# Side-chain requirements of a minibinder against a FeoA-like protein

A surface that mixes exposed hydrophobic side chains with charged ones poses a double problem: a binder has to cover the nonpolar groups without stripping water from charges that it cannot pair. The target here, a ferrous iron transporter FeoA-like domain-containing protein from Erysipelotrichaceae, presented such a surface to a 75-residue minibinder.

Target sequence: MPLIFVKPLENCVITKIRGQDKDLKHLRSLGLIERTPVRVLQSCRRNMIIEIRSSRLALDSRLAKRIEVELTD

Starting binder sequence: SMRLEKIREIVRQVLKRLKKADPSYYVEFDEDEAEEFLEILKKFVEKDKSKHPRDRKIKKALEKALEEAEEEVLN

All structures and binding outcomes were computational estimates, and none was measured. Each design added one binder mutation to the working design, meaning the best up to that point, and was compared with it. The first working design was the starting sequence, which could not be placed reliably on the target.

## 1. F44I

F44I, in binder helix 2, was a predicted loss. It exchanged an aromatic ring for a smaller, branched side chain. Neither sequence had a dependable bound model, so contacts could not explain the difference, and F44 was retained.

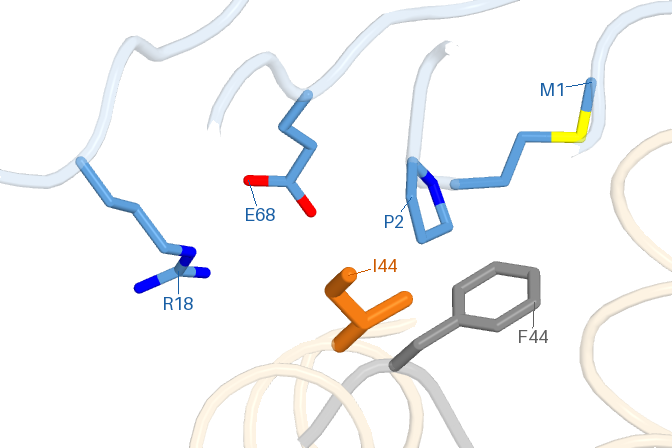
Binder mutation F44I, with the old side chain in gray, the new one in orange, and target M1, P2, R18 and E68 in blue. These views use one predicted model apiece and draw its polar contacts as dashes; the text goes by what most predictions agree on, which may be fewer bonds.

## 2. D22A

The loop mutation D22A also underperformed the starting sequence in silico. Alanine removed a negative charge, but the binder's placement remained uncertain and no particular interaction could be blamed. The aspartate stayed.

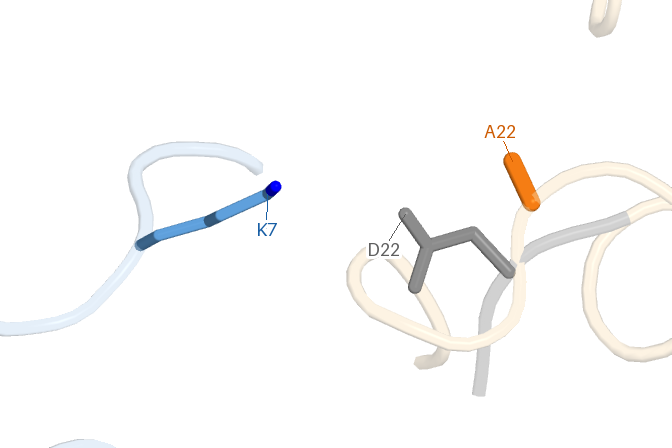
Binder mutation D22A with target K7.

## 3. D55I

D55I, in helix 3, was predicted to be helpful. The binder now adopted a well-defined position, with its I55 resting against target M1 and L71. A carboxylate is costly to bury beside methionine and leucine, so a hydrophobic replacement probably allowed these surfaces to meet. This became the working design.

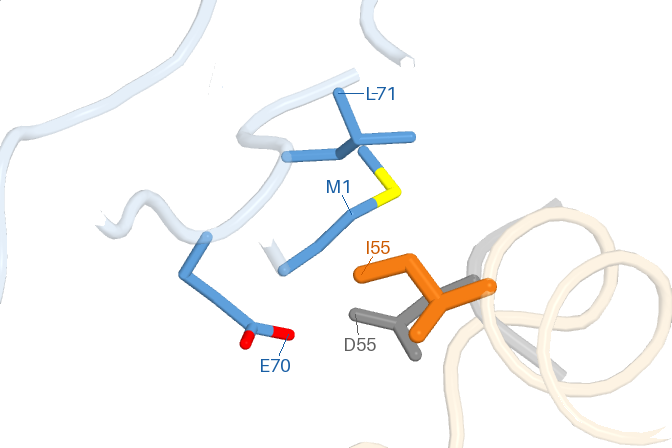
Binder mutation D55I with target M1, E70 and L71.

## 4. F37Y

F37Y, in helix 2, was predicted to be harmless. Both rings lay against target I4 and K65, and binder L62 picked up a contact with target F5. The added hydroxyl appeared to be accommodated without benefit, so F37 was kept.

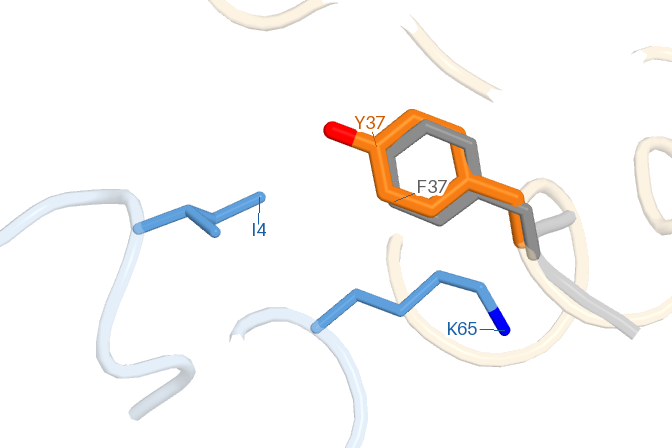
Binder mutation F37Y with target I4 and K65.

## 5. R54D

R54D, in helix 3, caused a large predicted loss and was rejected. The arginine had hydrogen-bonded to the backbone of target F5, formed a salt bridge with target E10, and lain against target K7 despite their like charges. With aspartate, the binder no longer had a reliable placement. The short acid probably could not replace the hydrogen bond and may have repelled target E10.

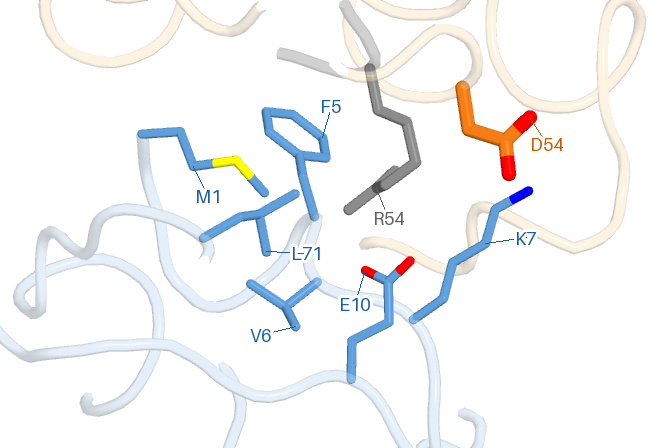
Binder mutation R54D with target F5, K7, E10 and their neighbors.

## 6. R54K

The more conservative R54K was predicted to be harmful too, though less severely. Lysine preserved the positive charge, yet the bound position again became uncertain. Charge alone therefore seemed insufficient: engaging both target E10 and the target F5 backbone may require arginine's reach and multiple hydrogen-bond donors. Binder R54 remained.

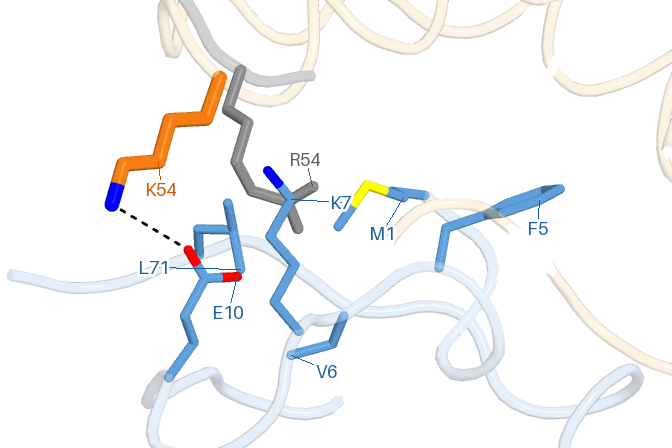
Binder mutation R54K with target F5, K7, E10 and their neighbors.

## 7. F44S

F44S underperformed the working design in silico and was dropped. From helix 2, the phenylalanine had covered target M1, P2 and F5, of which serine reached only P2. Binder I58 gained a contact with target M1, but this apparently did not compensate for putting a small polar group on a hydrophobic patch.

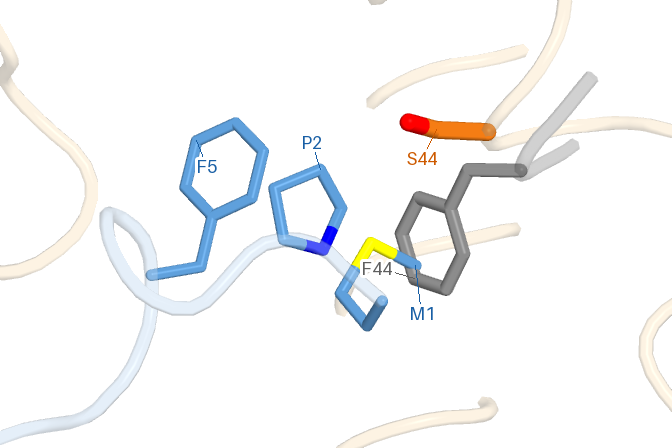
Binder mutation F44S with target M1, P2 and F5.

## 8. E63K

The charge reversal E63K, in helix 3, was neutral in silico and was not adopted. Neither side chain touched the target consistently, which probably explains the tolerance. Elsewhere, binder E28 lost backbone hydrogen bonds with target R45 and S61, and binder E36 lost its salt bridge with target R66, at no evident cost.

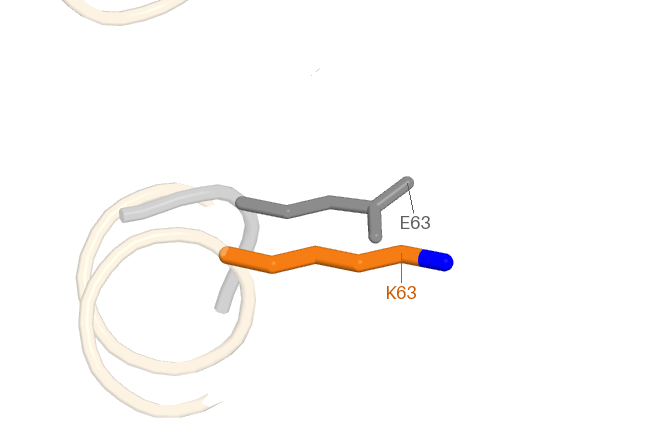
Binder mutation E63K, with no target residue near enough to be drawn.

## 9. E33G

E33G, in a binder loop, left predicted binding about the same. Glycine gave up the glutamate's contact with target R62 and its salt bridges with target K65 and R66. Binder I40 also lost contact with target K65, while binder E28 stopped packing against target R45 and switched a backbone hydrogen bond from target S61 to K65. The contacts did not explain why so much change was tolerated, although solvent-exposed salt bridges often contribute little. The working design kept E33.

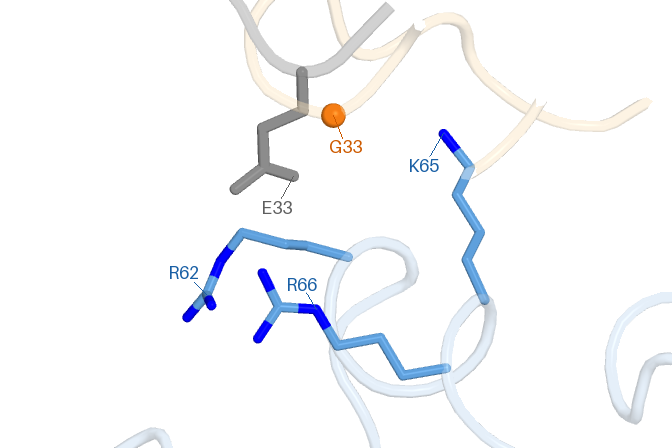
Binder mutation E33G with target R62, K65 and R66.

## 10. H52N

The loop mutation H52N gave neither a predicted gain nor a loss. Histidine had leaned on target L71, whereas asparagine only grazed it, suggesting that this contact mattered little. The mutation was not carried forward.

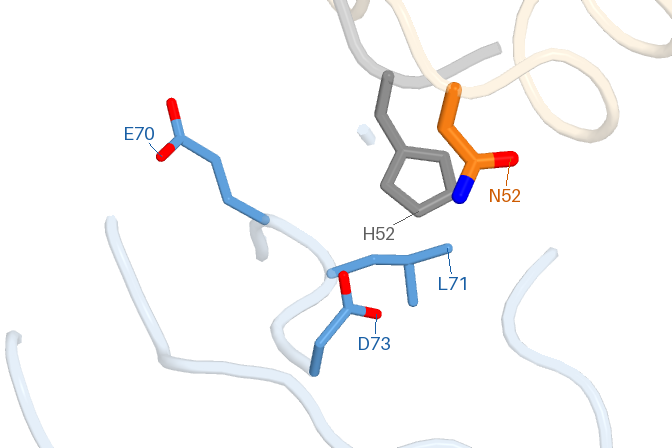
Binder mutation H52N with target E70, L71 and D73.

## 11. E36P

E36P, in helix 2, was predicted to be harmful and was discarded. It removed a salt bridge with target R66. Binder D22 also lost its salt bridge with target K7, and binder E28 traded backbone hydrogen bonds with target R45 and S61 for one with target K65. Because the bridge to target R66 had vanished harmlessly in design 8, the likelier cause was proline itself, which constrains the backbone and lacks the amide hydrogen used in helical bonding.

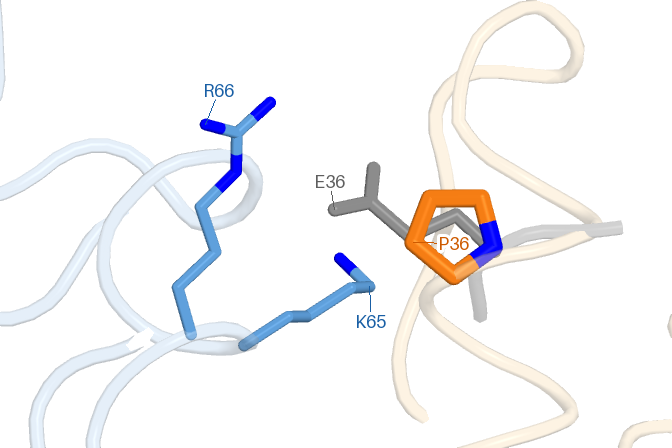
Binder mutation E36P with target K65 and R66.

## 12. I40E

A large predicted loss followed I40E, also in helix 2. Isoleucine had packed against target K65, and with glutamate no dependable complex emerged. An acid might seem to suit a lysine, but much of lysine's side chain is hydrocarbon, and this position probably needed a nonpolar surface against that stretch. Binder I40 was retained.

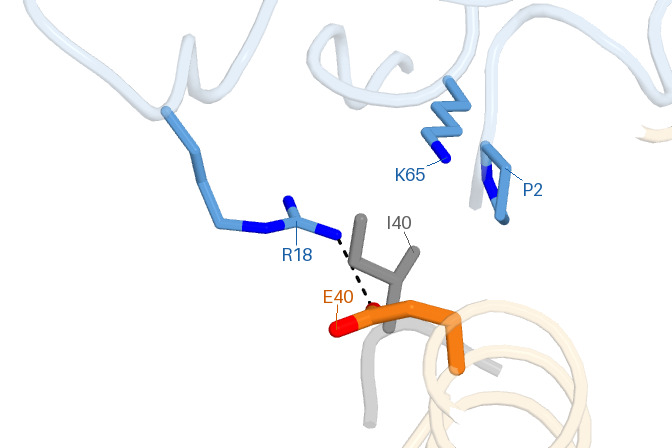
Binder mutation I40E with target P2, R18 and K65.

## 13. Y26D

Y26D, in a binder loop, outperformed the working design in silico by a wide margin. Tyrosine had simply lain against target R45, whereas aspartate kept that contact and added a salt bridge. Pairing the arginine's charge was the probable source of the gain, which came despite the loss of the backbone hydrogen bond from binder E28 to target S61. The working design now carried D55I and Y26D.

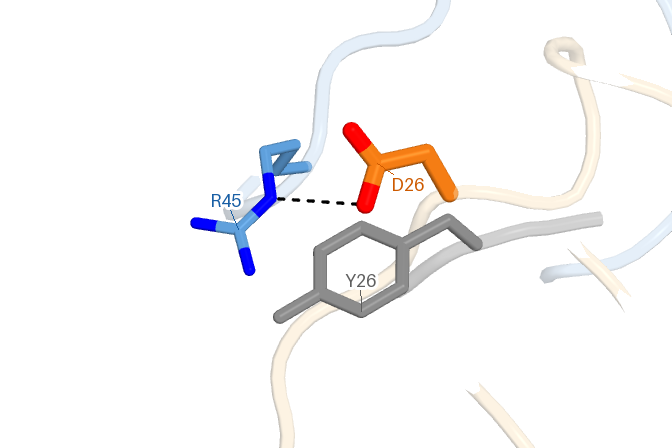
Binder mutation Y26D with target R45.

## 14. I58F

I58F, in helix 3, brought a predicted gain. Isoleucine had touched only target F5, while the larger ring spanned target M1 and F5. Binder L15 and V27 also came into contact with target F5, and binder E28 recovered its hydrogen bond to target S61. Fuller coverage of the hydrophobic patch seemed to outweigh the packing lost by binder Y25, F37 and R54 against target K7, I4 and E10, respectively. I58F joined the working design.

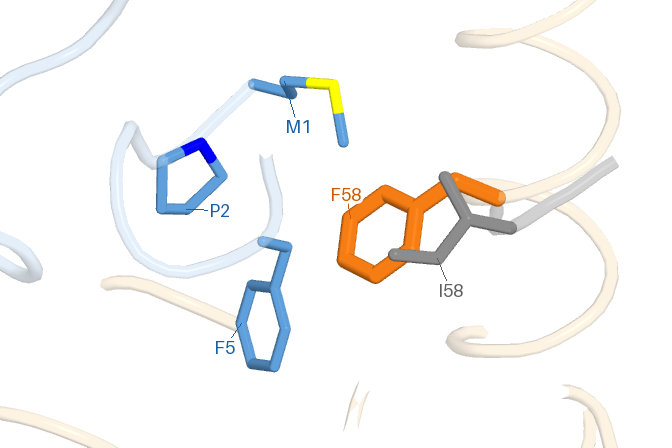
Binder mutation I58F with target M1, P2 and F5.

## 15. E28D

Shortening a loop residue with E28D was predicted to be harmless. Aspartate preserved the backbone-to-backbone hydrogen bond with target R45, the packing against target R45 and R46, and the salt bridge with the latter. Only the bond to target S61 disappeared. Either acid appeared adequate, and the working design kept E28.

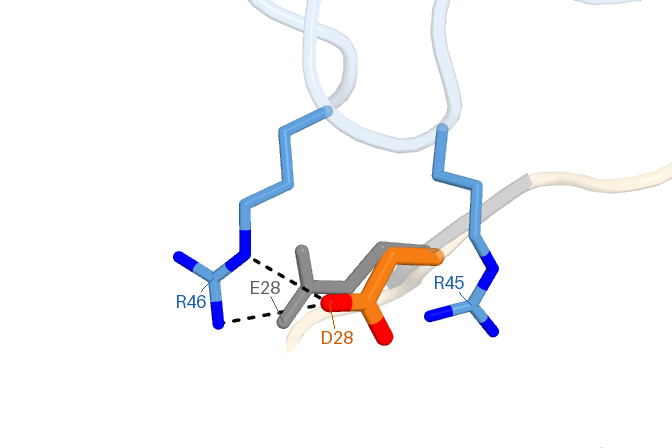
Binder mutation E28D with target R45 and R46.

## 16. F44L

F44L, in helix 2, underperformed in silico and was set aside. Leucine still touched target M1 and P2, although binder E36 lost a salt bridge with target K65. The local contacts thus offered no clear explanation. Together with the isoleucine and serine results, the outcome suggested that a broad aromatic ring fitted here better than smaller side chains, even hydrophobic ones.

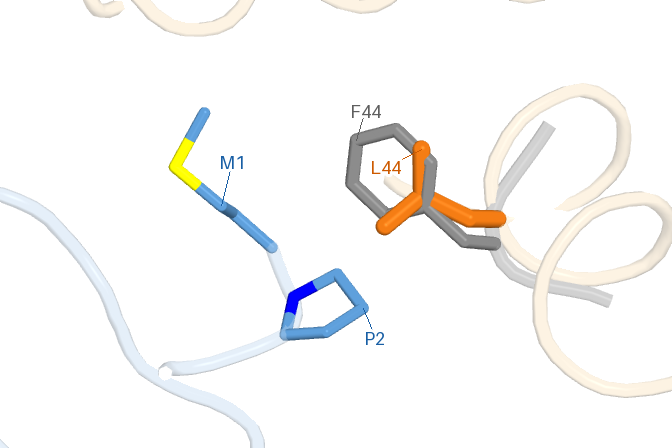
Binder mutation F44L with target M1 and P2.

## 17. F58L

F58L, in helix 3, was a predicted loss. Like the earlier isoleucine, leucine reached target F5 but missed target M1. Binder L15, S24 and V27 lost contacts with target F5, K7 and I4, respectively. In exchange, binder Y25 and F37 regained target K7 and I4, and binder D48 hydrogen-bonded to the backbone of target M1. These additions apparently counted for less than a ring spanning both hydrophobic residues, and F58 stayed in the binder.

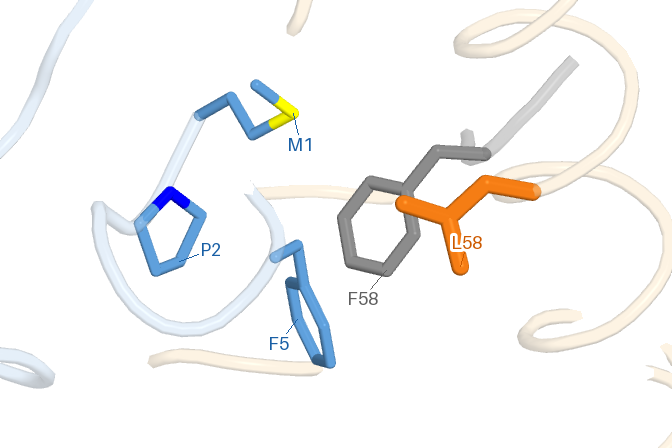
Binder mutation F58L with target M1, P2 and F5.

## 18. S50N

The loop mutation S50N was predicted to be harmful and was not kept. Serine had hydrogen-bonded to target E70, which asparagine scarcely contacted, and binder I55 lost its packing against target M1. The bulkier amide may have been unable to reproduce the hydroxyl's geometry.

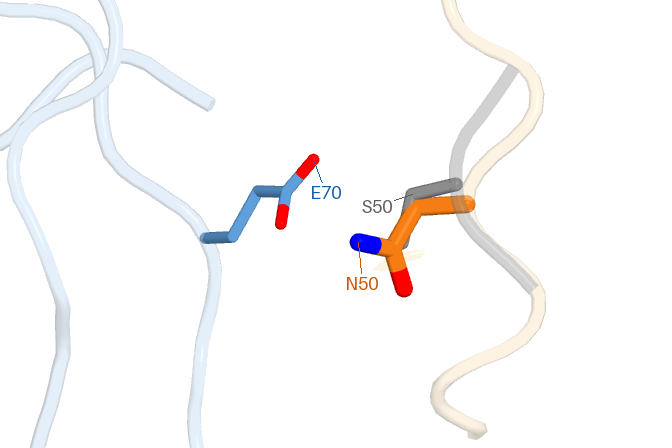
Binder mutation S50N with target E70.

## The resulting binder and the target's preferences

Design 14, carrying D55I, Y26D and I58F, was the best overall. It far outperformed the starting sequence in silico and had a confidently predicted interface.

Final binder sequence: SMRLEKIREIVRQVLKRLKKADPSYDVEFDEDEAEEFLEILKKFVEKDKSKHPRIRKFKKALEKALEEAEEEVLN

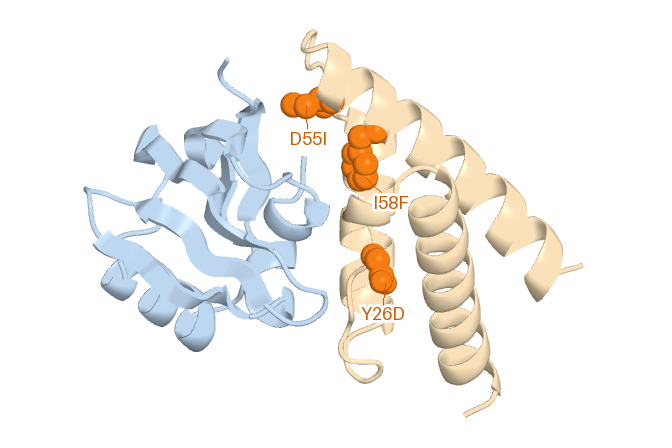
The whole final complex, with the target in pale blue, the binder in pale orange, and the side chains changed by Y26D, D55I and I58F as orange spheres.

The predictions favored a binder that covered target M1, P2, F5 and L71 with hydrophobic side chains: phenylalanine at binder positions 44 and 58, and isoleucine at 55. They also favored a nonpolar residue at binder position 40, against target K65. Around this core, the preferred polar residues were binder D26 for target R45, binder R54 for target E10 and the F5 backbone, and binder S50 for target E70. Aspartate was also preferred to alanine at binder position 22, which paired with target K7 in the final model. Binder positions 28, 33, 37, 52 and 63 each tolerated the one substitution tried.

In the binder, the predictions argued against smaller side chains at 44 or 58, acids at 40, 54 or 55, and proline at 36. Even mild exchanges, such as lysine at 54 or asparagine at 50, were disfavored, suggesting that these polar contacts depended on side-chain shape as well as on charge or polarity.